Editing a minibinder against a PWI domain-containing protein

The target is a PWI domain-containing protein from rosids.

Target sequence: MESDDSLKTWVSDKLMSLLGYSQPTVVQYMIRLSKQVISPAHLVGKLVEFGISSMDTHAFAEEIYSRVPRRSSGINQYQKQEREAAMLERK

Starting binder: NSAAEEEEAEEEEFARMIREYAEEQERKLNAGKLTTEKGARRVLLDLMMMEDFLEHAGGGMRRLLRRVRRLIRRVRRALRRILQ

Predicted starting complex, target first:
Amino acid sequence: MESDDSLKTWVSDKLMSLLGYSQPTVVQYMIRLSKQVISPAHLVGKLVEFGISSMDTHAFAEEIYSRVPRRSSGINQYQKQEREAAMLERK
Amino acid sequence: NSAAEEEEAEEEEFARMIREYAEEQERKLNAGKLTTEKGARRVLLDLMMMEDFLEHAGGGMRRLLRRVRRLIRRVRRALRRILQ
């Protein structure tokens, strides 16, 4: 089973490839984000919002999504907050 | 319950990590050490991701989150001036 340190190292290496740099706070953010998105496509959308769109972005999103352990829960904070924001914006 | 308390503790720890990063970047800005466009763009990207976390956090540490959000916005404004 992959340890937390091993996952952080892998993410750091991938961010270096995607961005040309890596730093621990962003590594931890990506792991948290990937646990909370509902699909790899959702993660790609978030990355594109940050301006991270390269040939490798989709592959990264699919790979990290598959590597992170997930808890099956009804609704997460991203899903809940995104729905609430969309409802307010549409009015 | 114990799981919710652990998640709040993890969110607090991460928010403090974000604060430390943003404070360091502000010190660099004030000292004139964030002078390259590439360096400023990297910090701006980092802060955008950190702000996303703060918007989606569970909300257990509202005073800390407000302070950190204000700090991030201040540093982002300074960075955008460098990038114009």
């Amino acid at each position: 089973m992959e340890s937390d340190d091993s996952l952080k190292t892998w993410v750091s290496d991938k961010l270096m490839s995607l961005l040309g740099y890596s730093q621990p706070t962003v590594v931890q953010y990506m792991i948290r984000l990937s646990k909370q998105v509902i699909s790899p496509a959702h993660l790609v959308g978030k990355l594109v919002e940050f301006g991270i769109s390269s040939m490798d972005t989709h592959a990264f999103a699919e790979e990290i999504y598959s590597r992170v352990p997930r808890r099956s829960s009804g609704i997460n904070q991203y899903q809940k907050q995104e729905r609430e924001a969309a409802m307010l914006e549409r009015k | 319950n114990s799981a919710a308390e652990e998640e709040e503790a993890e969110e607090e720890e991460f928010a403090r990590m974000i604060r430390e990063y943003a404070e360091e970047q502000e010190r660099k800005l004030n000292a004139g050490k964030l002078t390259t466009e590439k360096g400023a763009r990297r910090v701006l990207l980092d802060l955008m991701m950190m702000e996303d976390f703060l918007e989606h956090a569970g909300g257990g540490m509202r005073r800390l989150l407000r302070r950190v959000r204000r700090l991030i916005r201040r540093v982002r404004r300074a960075l955008r001036r460098i990038l114009q």

All structures and binding outcomes here come from computation, and none has been measured.

The first mutant carries p.Ile18Leu/p.Leu45Arg. Ile18, on the binder's first helix, only grazes target Thr25, while Leu45, on the second, rests against target Leu19, Phe50 and Ile52. The pair is predicted to weaken binding, so the starting design remains the current lead. Both new residues keep the same neighbours, but hydrogen bonds to target Tyr21 and Gln23 disappear elsewhere. A charged arginine probably suits this greasy patch poorly, though the two edits are not tested separately.

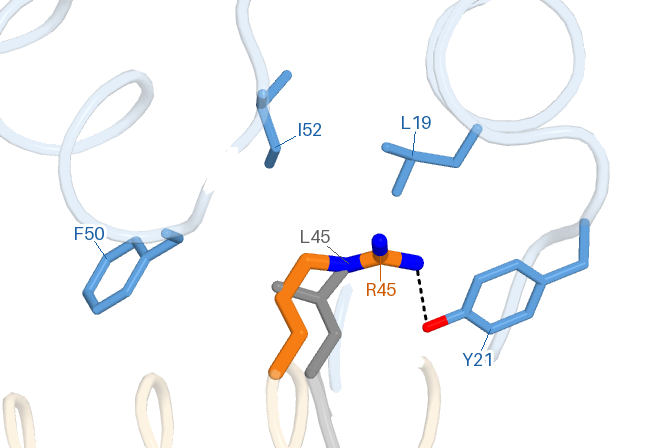
The p.Leu45Arg edit beside target Leu19, Phe50 and Ile52, with the old side chain in gray, the new one in orange and target residues in blue. In every panel, a dashed line is a polar contact in that particular model; a bond that most other predictions lack is treated as absent in the text.

Next comes p.Asp46Glu, on the second helix. Asp46 hydrogen-bonds to target Tyr21 and Gln23 and touches Val26. Computed binding stays about the same, and the edit is not kept. Glutamate holds on to the target's Tyr21 and Val26 but lets go of Gln23, which suggests that the bond to Gln23 is dispensable.

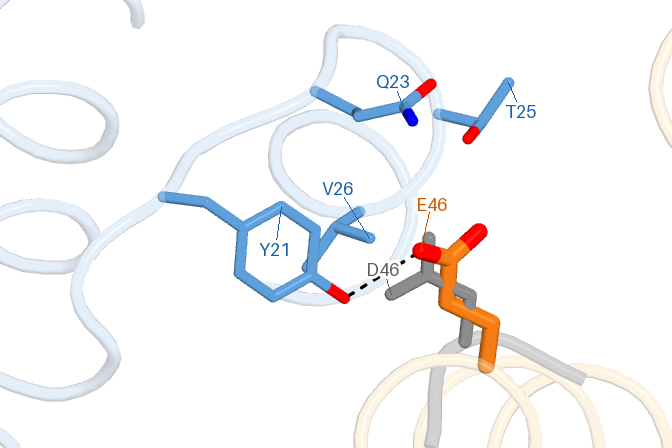
The p.Asp46Glu edit with target Tyr21, Gln23, Thr25 and Val26.

The edit p.Glu55Ile replaces a second-helix residue that has no lasting contact with the target. The modelled interaction gets weaker. Isoleucine just brushes target Ala85, and binder Asp46 stops packing against target Tyr21. Trading a charged side chain for a hydrophobic one may be costly when there is so little to bury it against.

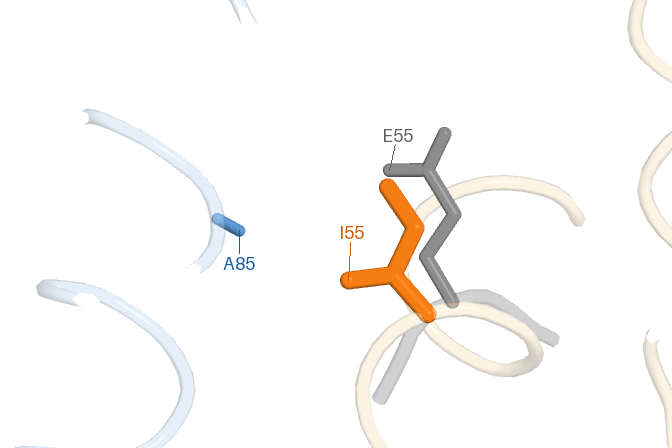
The p.Glu55Ile edit near target Ala85.

On the first helix, p.Phe14His changes a ring that lies against target Thr25, Gln28, Tyr29 and Arg32. Predicted binding is essentially unchanged, and the current lead stays. Histidine packs against the target's Gln28 and Tyr29 and hydrogen-bonds to the backbone of Thr25. That bond may offset the reduced packing and the loss of other bonds to target Gln23 and Tyr78.

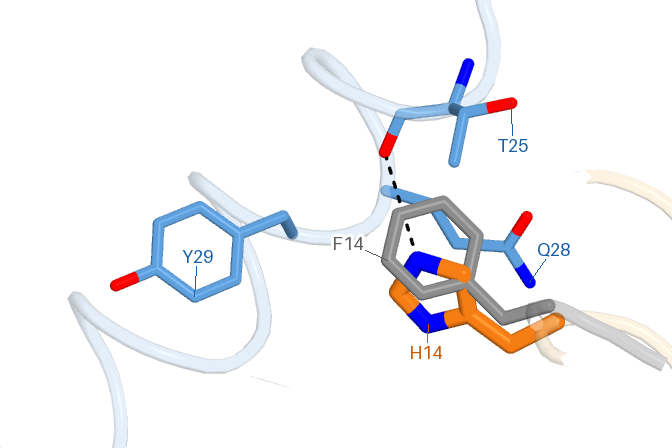
The p.Phe14His edit with target Thr25, Gln28 and Tyr29, the old binder laid onto the new pose.

With p.Met49Phe, the change falls on a second-helix methionine nestled among target Val26, Tyr29, Met30 and Phe50. Computed binding goes down sharply. Phenylalanine touches the same residues and reaches target Ile52 as well, so the contacts alone do not explain the drop. Possibly a flexible methionine fits this hollow in a way that a rigid ring cannot.

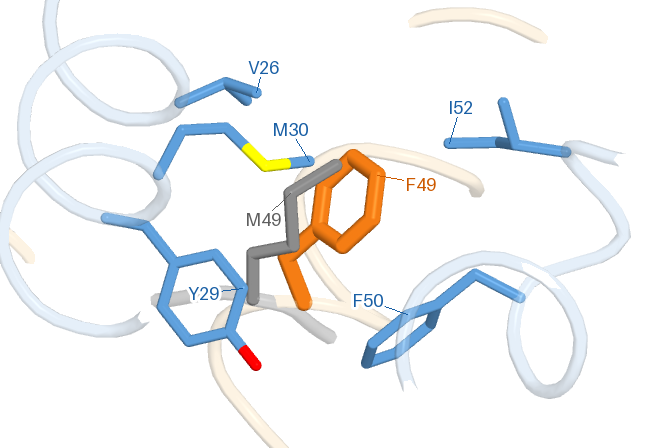
The p.Met49Phe edit among target Val26, Tyr29, Met30, Phe50 and Ile52.

The mutant p.Phe14Tyr/p.Leu45Ile alters both the ring beside target Thr25, Gln28, Tyr29 and Arg32 and the leucine on target Leu19, Phe50 and Ile52. It is expected to be a weaker binder. Tyrosine gains a hydrogen bond to the backbone of target Thr25 but leaves Arg32, while isoleucine retains only a glancing contact with target Phe50. Lost hydrophobic packing at position 45 is a plausible cause, although either edit could contribute.

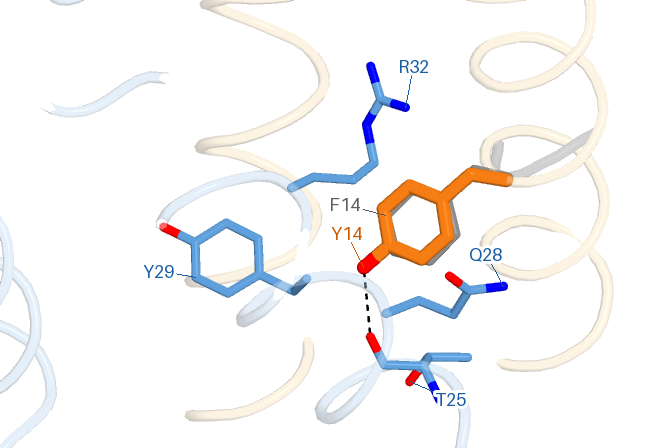
The p.Phe14Tyr edit with target Thr25, Gln28, Tyr29 and Arg32.

In p.Asp46Asn/p.Met49Phe, the aspartate bonded to target Tyr21 and Gln23 changes along with the methionine among target Val26, Tyr29, Met30 and Phe50. The combination is predicted to weaken binding. Asparagine keeps the bond to target Tyr21, and phenylalanine again reaches target Ile52. The loss is smaller than with p.Met49Phe alone, so asparagine may be compensating in part.

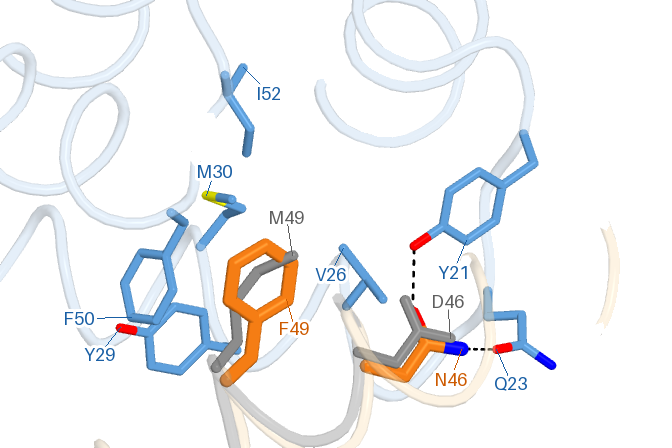
The p.Asp46Asn/p.Met49Phe edits with target Tyr21, Gln23, Val26, Tyr29 and Phe50.

Further along the second helix, p.Phe53Arg replaces a ring that leans on target Tyr29 and Arg32. The modelled interaction gets much weaker. The binder can no longer be placed reliably, so there are no new contacts to read. The edit likely removes useful aromatic packing while bringing a positive charge close to target Arg32.

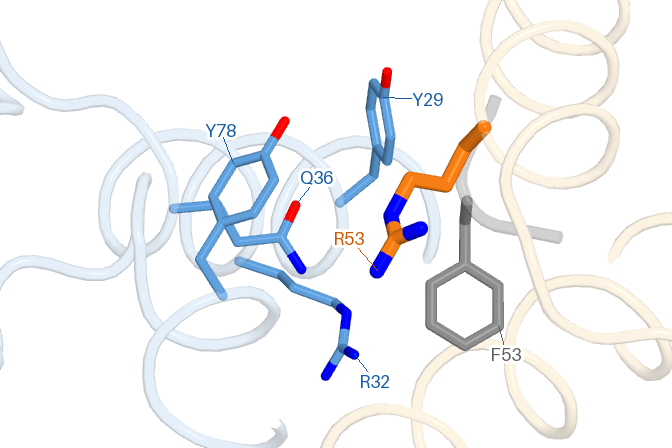
The p.Phe53Arg edit with target Tyr29, Arg32, Gln36 and Tyr78.

The edit p.His56Asn sits near the end of that helix, where histidine meets target Gln77, Tyr78 and Gln81. Computed binding hardly moves, and the edit is not carried forward. Asparagine makes no persistent contact with the target, which implies that the histidine's packing adds little.

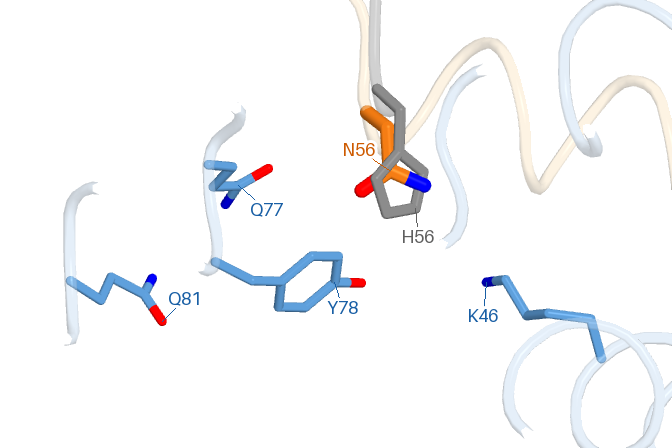
The p.His56Asn edit with target Lys46, Gln77, Tyr78 and Gln81.

The mutant p.Met49Phe/p.Asp52Tyr changes the methionine in the target's hydrophobic hollow and an aspartate one turn away. Asp52 hydrogen-bonds to target Tyr29 and Tyr78, touches Phe50 and forms a salt bridge with Lys46. This mutant is expected to be a far weaker binder. No dependable bound arrangement emerges. Losing the aspartate's polar network probably hurts, but p.Met49Phe already causes a large predicted loss by itself.

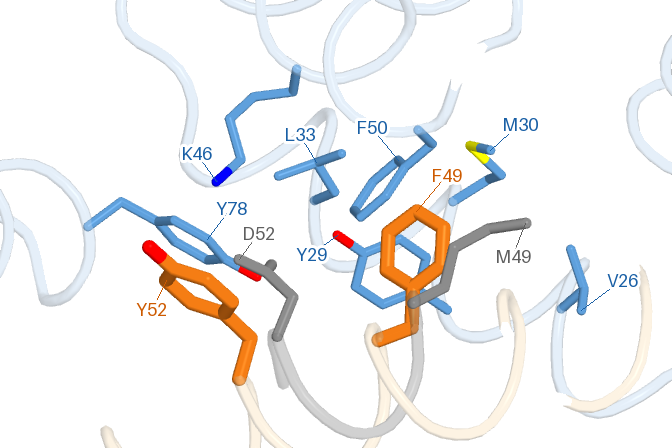
The p.Met49Phe/p.Asp52Tyr mutant laid onto the earlier design's pose, with target Val26, Tyr29, Lys46, Phe50 and Tyr78.

Two neighbours change in p.Asp52Trp/p.Phe53Met: the aspartate linked to target Tyr29, Lys46 and Tyr78, and the ring against target Tyr29 and Arg32. Computed binding goes down steeply, and the binder's placement is again uncertain. Tryptophan is bulky and cannot form the salt bridge, while methionine lacks a flat aromatic face. Either change might disrupt the fit around target Tyr29.

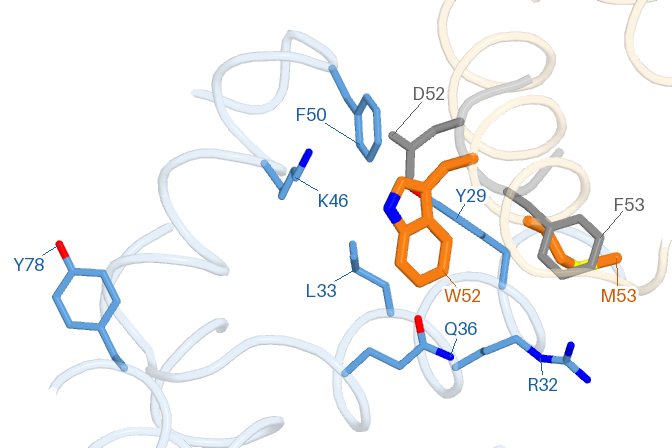
The p.Asp52Trp/p.Phe53Met edits with target Tyr29, Arg32, Lys46, Phe50 and Tyr78.

The next mutant, p.Asp46Asn, changes only the aspartate that bonds to target Tyr21 and Gln23 and touches Val26. It is predicted to strengthen binding and becomes the current lead. Asparagine keeps the hydrogen bond to target Tyr21 and packs against that ring and Val26, giving up Gln23. No added contact accounts for the gain. A neutral amide may be cheaper to bury than a carboxylate, which would also fit glutamate's lack of benefit here.

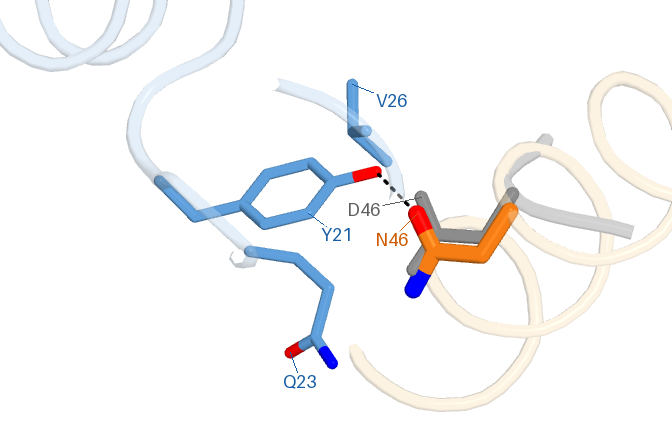
The p.Asp46Asn edit with target Tyr21, Gln23 and Val26.

Built on this lead, p.Tyr21Phe/p.Arg42His alters both helices. The binder's own Tyr21 touches target Gln23, while its Arg42 hydrogen-bonds to the backbone of target Gly20 and lies along target Tyr21. The modelled interaction gets weaker. Phenylalanine only skims target Tyr21, and histidine packs against that ring without bonding to Gly20. Histidine may be too short to make the bond, though the binder's missing hydroxyl could matter too.

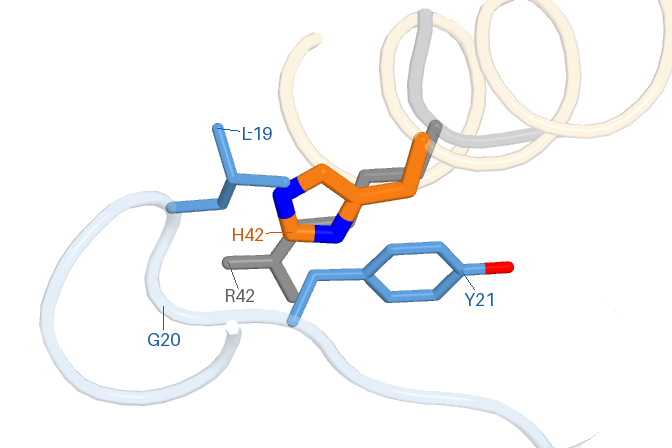
The p.Arg42His edit with target Leu19, Gly20 and Tyr21.

Then comes p.Leu45Thr/p.His56Trp. In the current lead, Leu45 contacts target Leu19, Tyr21 and Phe50, and His56 touches target Tyr78 and hydrogen-bonds to Gln81. The pair is predicted to weaken binding greatly. Threonine scarcely reaches target Tyr21 and Phe50, while tryptophan rests on target Gln77 and Gln81 without the hydrogen bond. A small polar residue probably covers the hydrophobic patch poorly, but the bulky tryptophan may share responsibility.

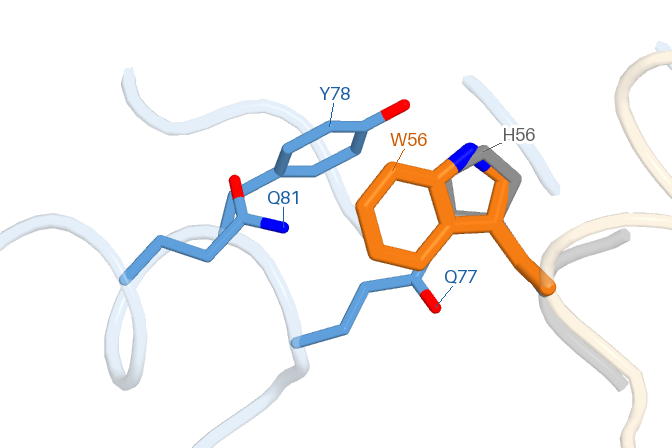
The p.His56Trp edit with target Gln77, Tyr78 and Gln81.

The mutant p.Ser2Asn/p.Gly59Arg changes a serine early in the first helix and a loop glycine, neither in regular contact with the target. Computed binding goes down. The new residues also stay clear of the target, while binder Asn46 moves its hydrogen bond from target Tyr21 to Thr25. Any effect seems indirect, perhaps through the loop losing glycine's flexibility.

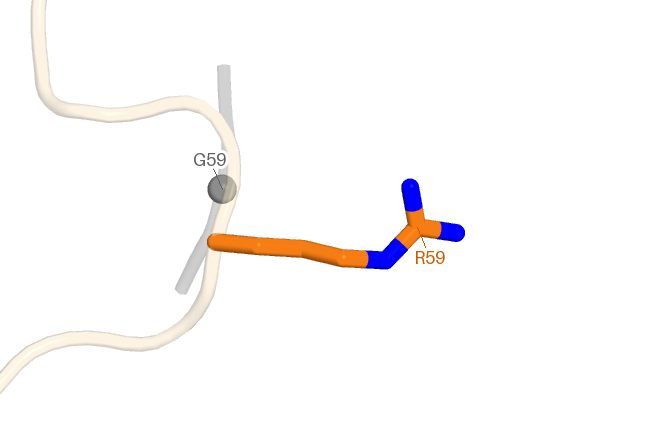
The p.Gly59Arg edit, with no target residue close enough to be drawn.

Back on the first helix, p.Phe14Leu/p.Ile18Val trims two side chains. In the current lead, Phe14 lies against target Thr25, Gln28 and Tyr29, and Ile18 has no stable partner on the target. This mutant is expected to be a stronger binder, and both edits join Asn46 in the current lead. Leucine packs against target Gln28 and Tyr29, and valine lightly touches target Thr25. Binder Glu6 and Glu10 gain salt bridges to target Arg71 and Lys35 respectively, while binder Glu7 loses its bridge to target Arg32. The smaller side chains may let the helix settle differently, but neither edit can be credited alone.

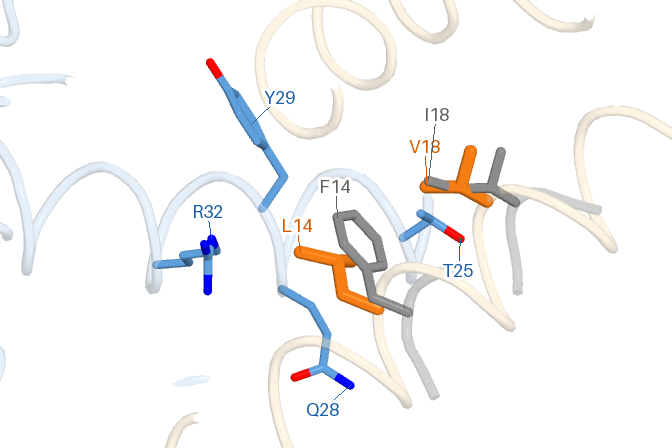
The p.Phe14Leu/p.Ile18Val edits with target Thr25, Gln28, Tyr29 and Arg32.

The edit p.Leu14His replaces the leucine now resting on target Gln28 and Tyr29. The modelled interaction gets much weaker. Histidine keeps both neighbours, but the bridge from binder Glu10 to target Lys35 goes, as do binder Met17's contact with target Gln28 and a hydrogen bond to target Tyr21. Histidine is about as good as phenylalanine in the starting design, so its effect appears to depend on context. Here it makes no bond to the backbone of target Thr25, which may leave its polar ring uncompensated.

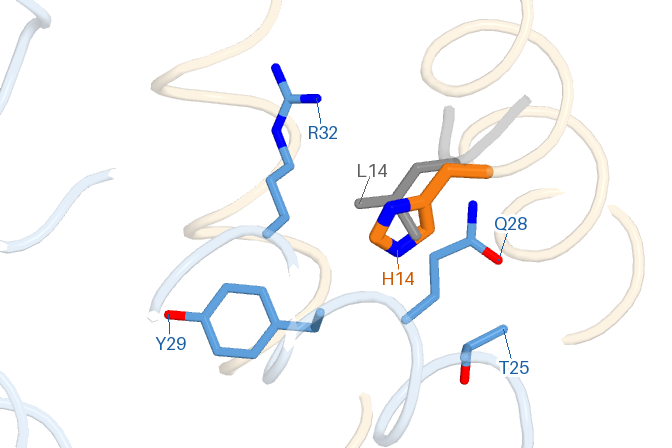
The p.Leu14His edit with target Thr25, Gln28, Tyr29 and Arg32.

In p.Arg42Tyr/p.Asn46Trp, both old residues hydrogen-bond with target Tyr21. The arginine also bonds to the backbone of target Gly20, and the asparagine touches target Gln23 and Val26. Computed binding goes down by a wide margin. Tyrosine bonds to the backbone of target Leu19 instead, and both new rings pack against the target's Leu19 and Tyr21. The added bulk apparently cannot replace the original hydrogen bonds to this target loop.

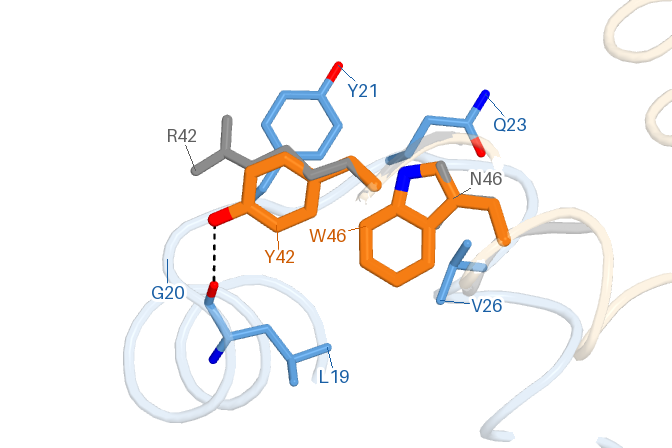
The p.Arg42Tyr/p.Asn46Trp edits with target Leu19, Gly20, Tyr21, Gln23 and Val26.

The mutant p.Glu6Gln/p.Phe53Glu changes the glutamate paired with target Arg71 and the ring on target Tyr29 and Arg32. It is predicted to weaken binding severely, leaving no trustworthy placement of the binder. Mutants with either charge at position 53 fare badly, which points to the lost ring as a shared cause, though removing the salt bridge may add to the damage here.

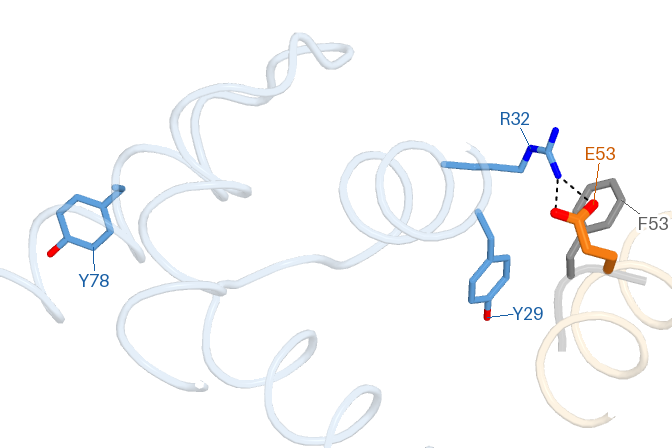
The p.Phe53Glu edit with target Tyr29, Arg32 and Tyr78.

The best design overall carries p.Phe14Leu/p.Ile18Val/p.Asp46Asn. Its interface is modelled with confidence, and it is expected to be a far stronger binder than the starting design.

Final binder: NSAAEEEEAEEEELARMVREYAEEQERKLNAGKLTTEKGARRVLLNLMMMEDFLEHAGGGMRRLLRRVRRLIRRVRRALRRILQ

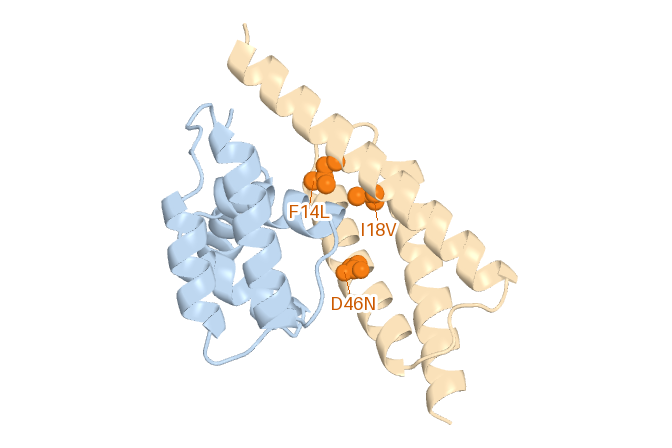
The whole final complex, with the target in pale blue, the binder in pale orange and the side chains that differ from the start as orange spheres.

For this target, the predictions favor a second helix with closely fitted hydrophobic side chains: Leu45 on target Leu19 and Phe50, a flexible Met49 among target Val26, Tyr29 and Phe50, and an aromatic Phe53 against target Tyr29 and Arg32. Polar residues complete that face. A long Arg42 and a neutral Asn46 bond to the target's loop at Gly20 and Tyr21, and a small, acidic Asp52 links target Tyr29, Lys46 and Tyr78. The evidence for binder positions 42, 45 and 52 comes only from paired edits.

On the first helix, the predictions favor the compact hydrophobic pair Leu14 and Val18, with Glu6, Glu10 and Glu11 facing target Arg71, Lys35 and Arg32. Binder His56 appears less important, since asparagine serves about as well. The changes to avoid in the binder are phenylalanine at 49, a charge at 53, isoleucine at 55 and histidine in place of Leu14, and probably also replacing Leu45 or putting large rings at 42, 46 or 52.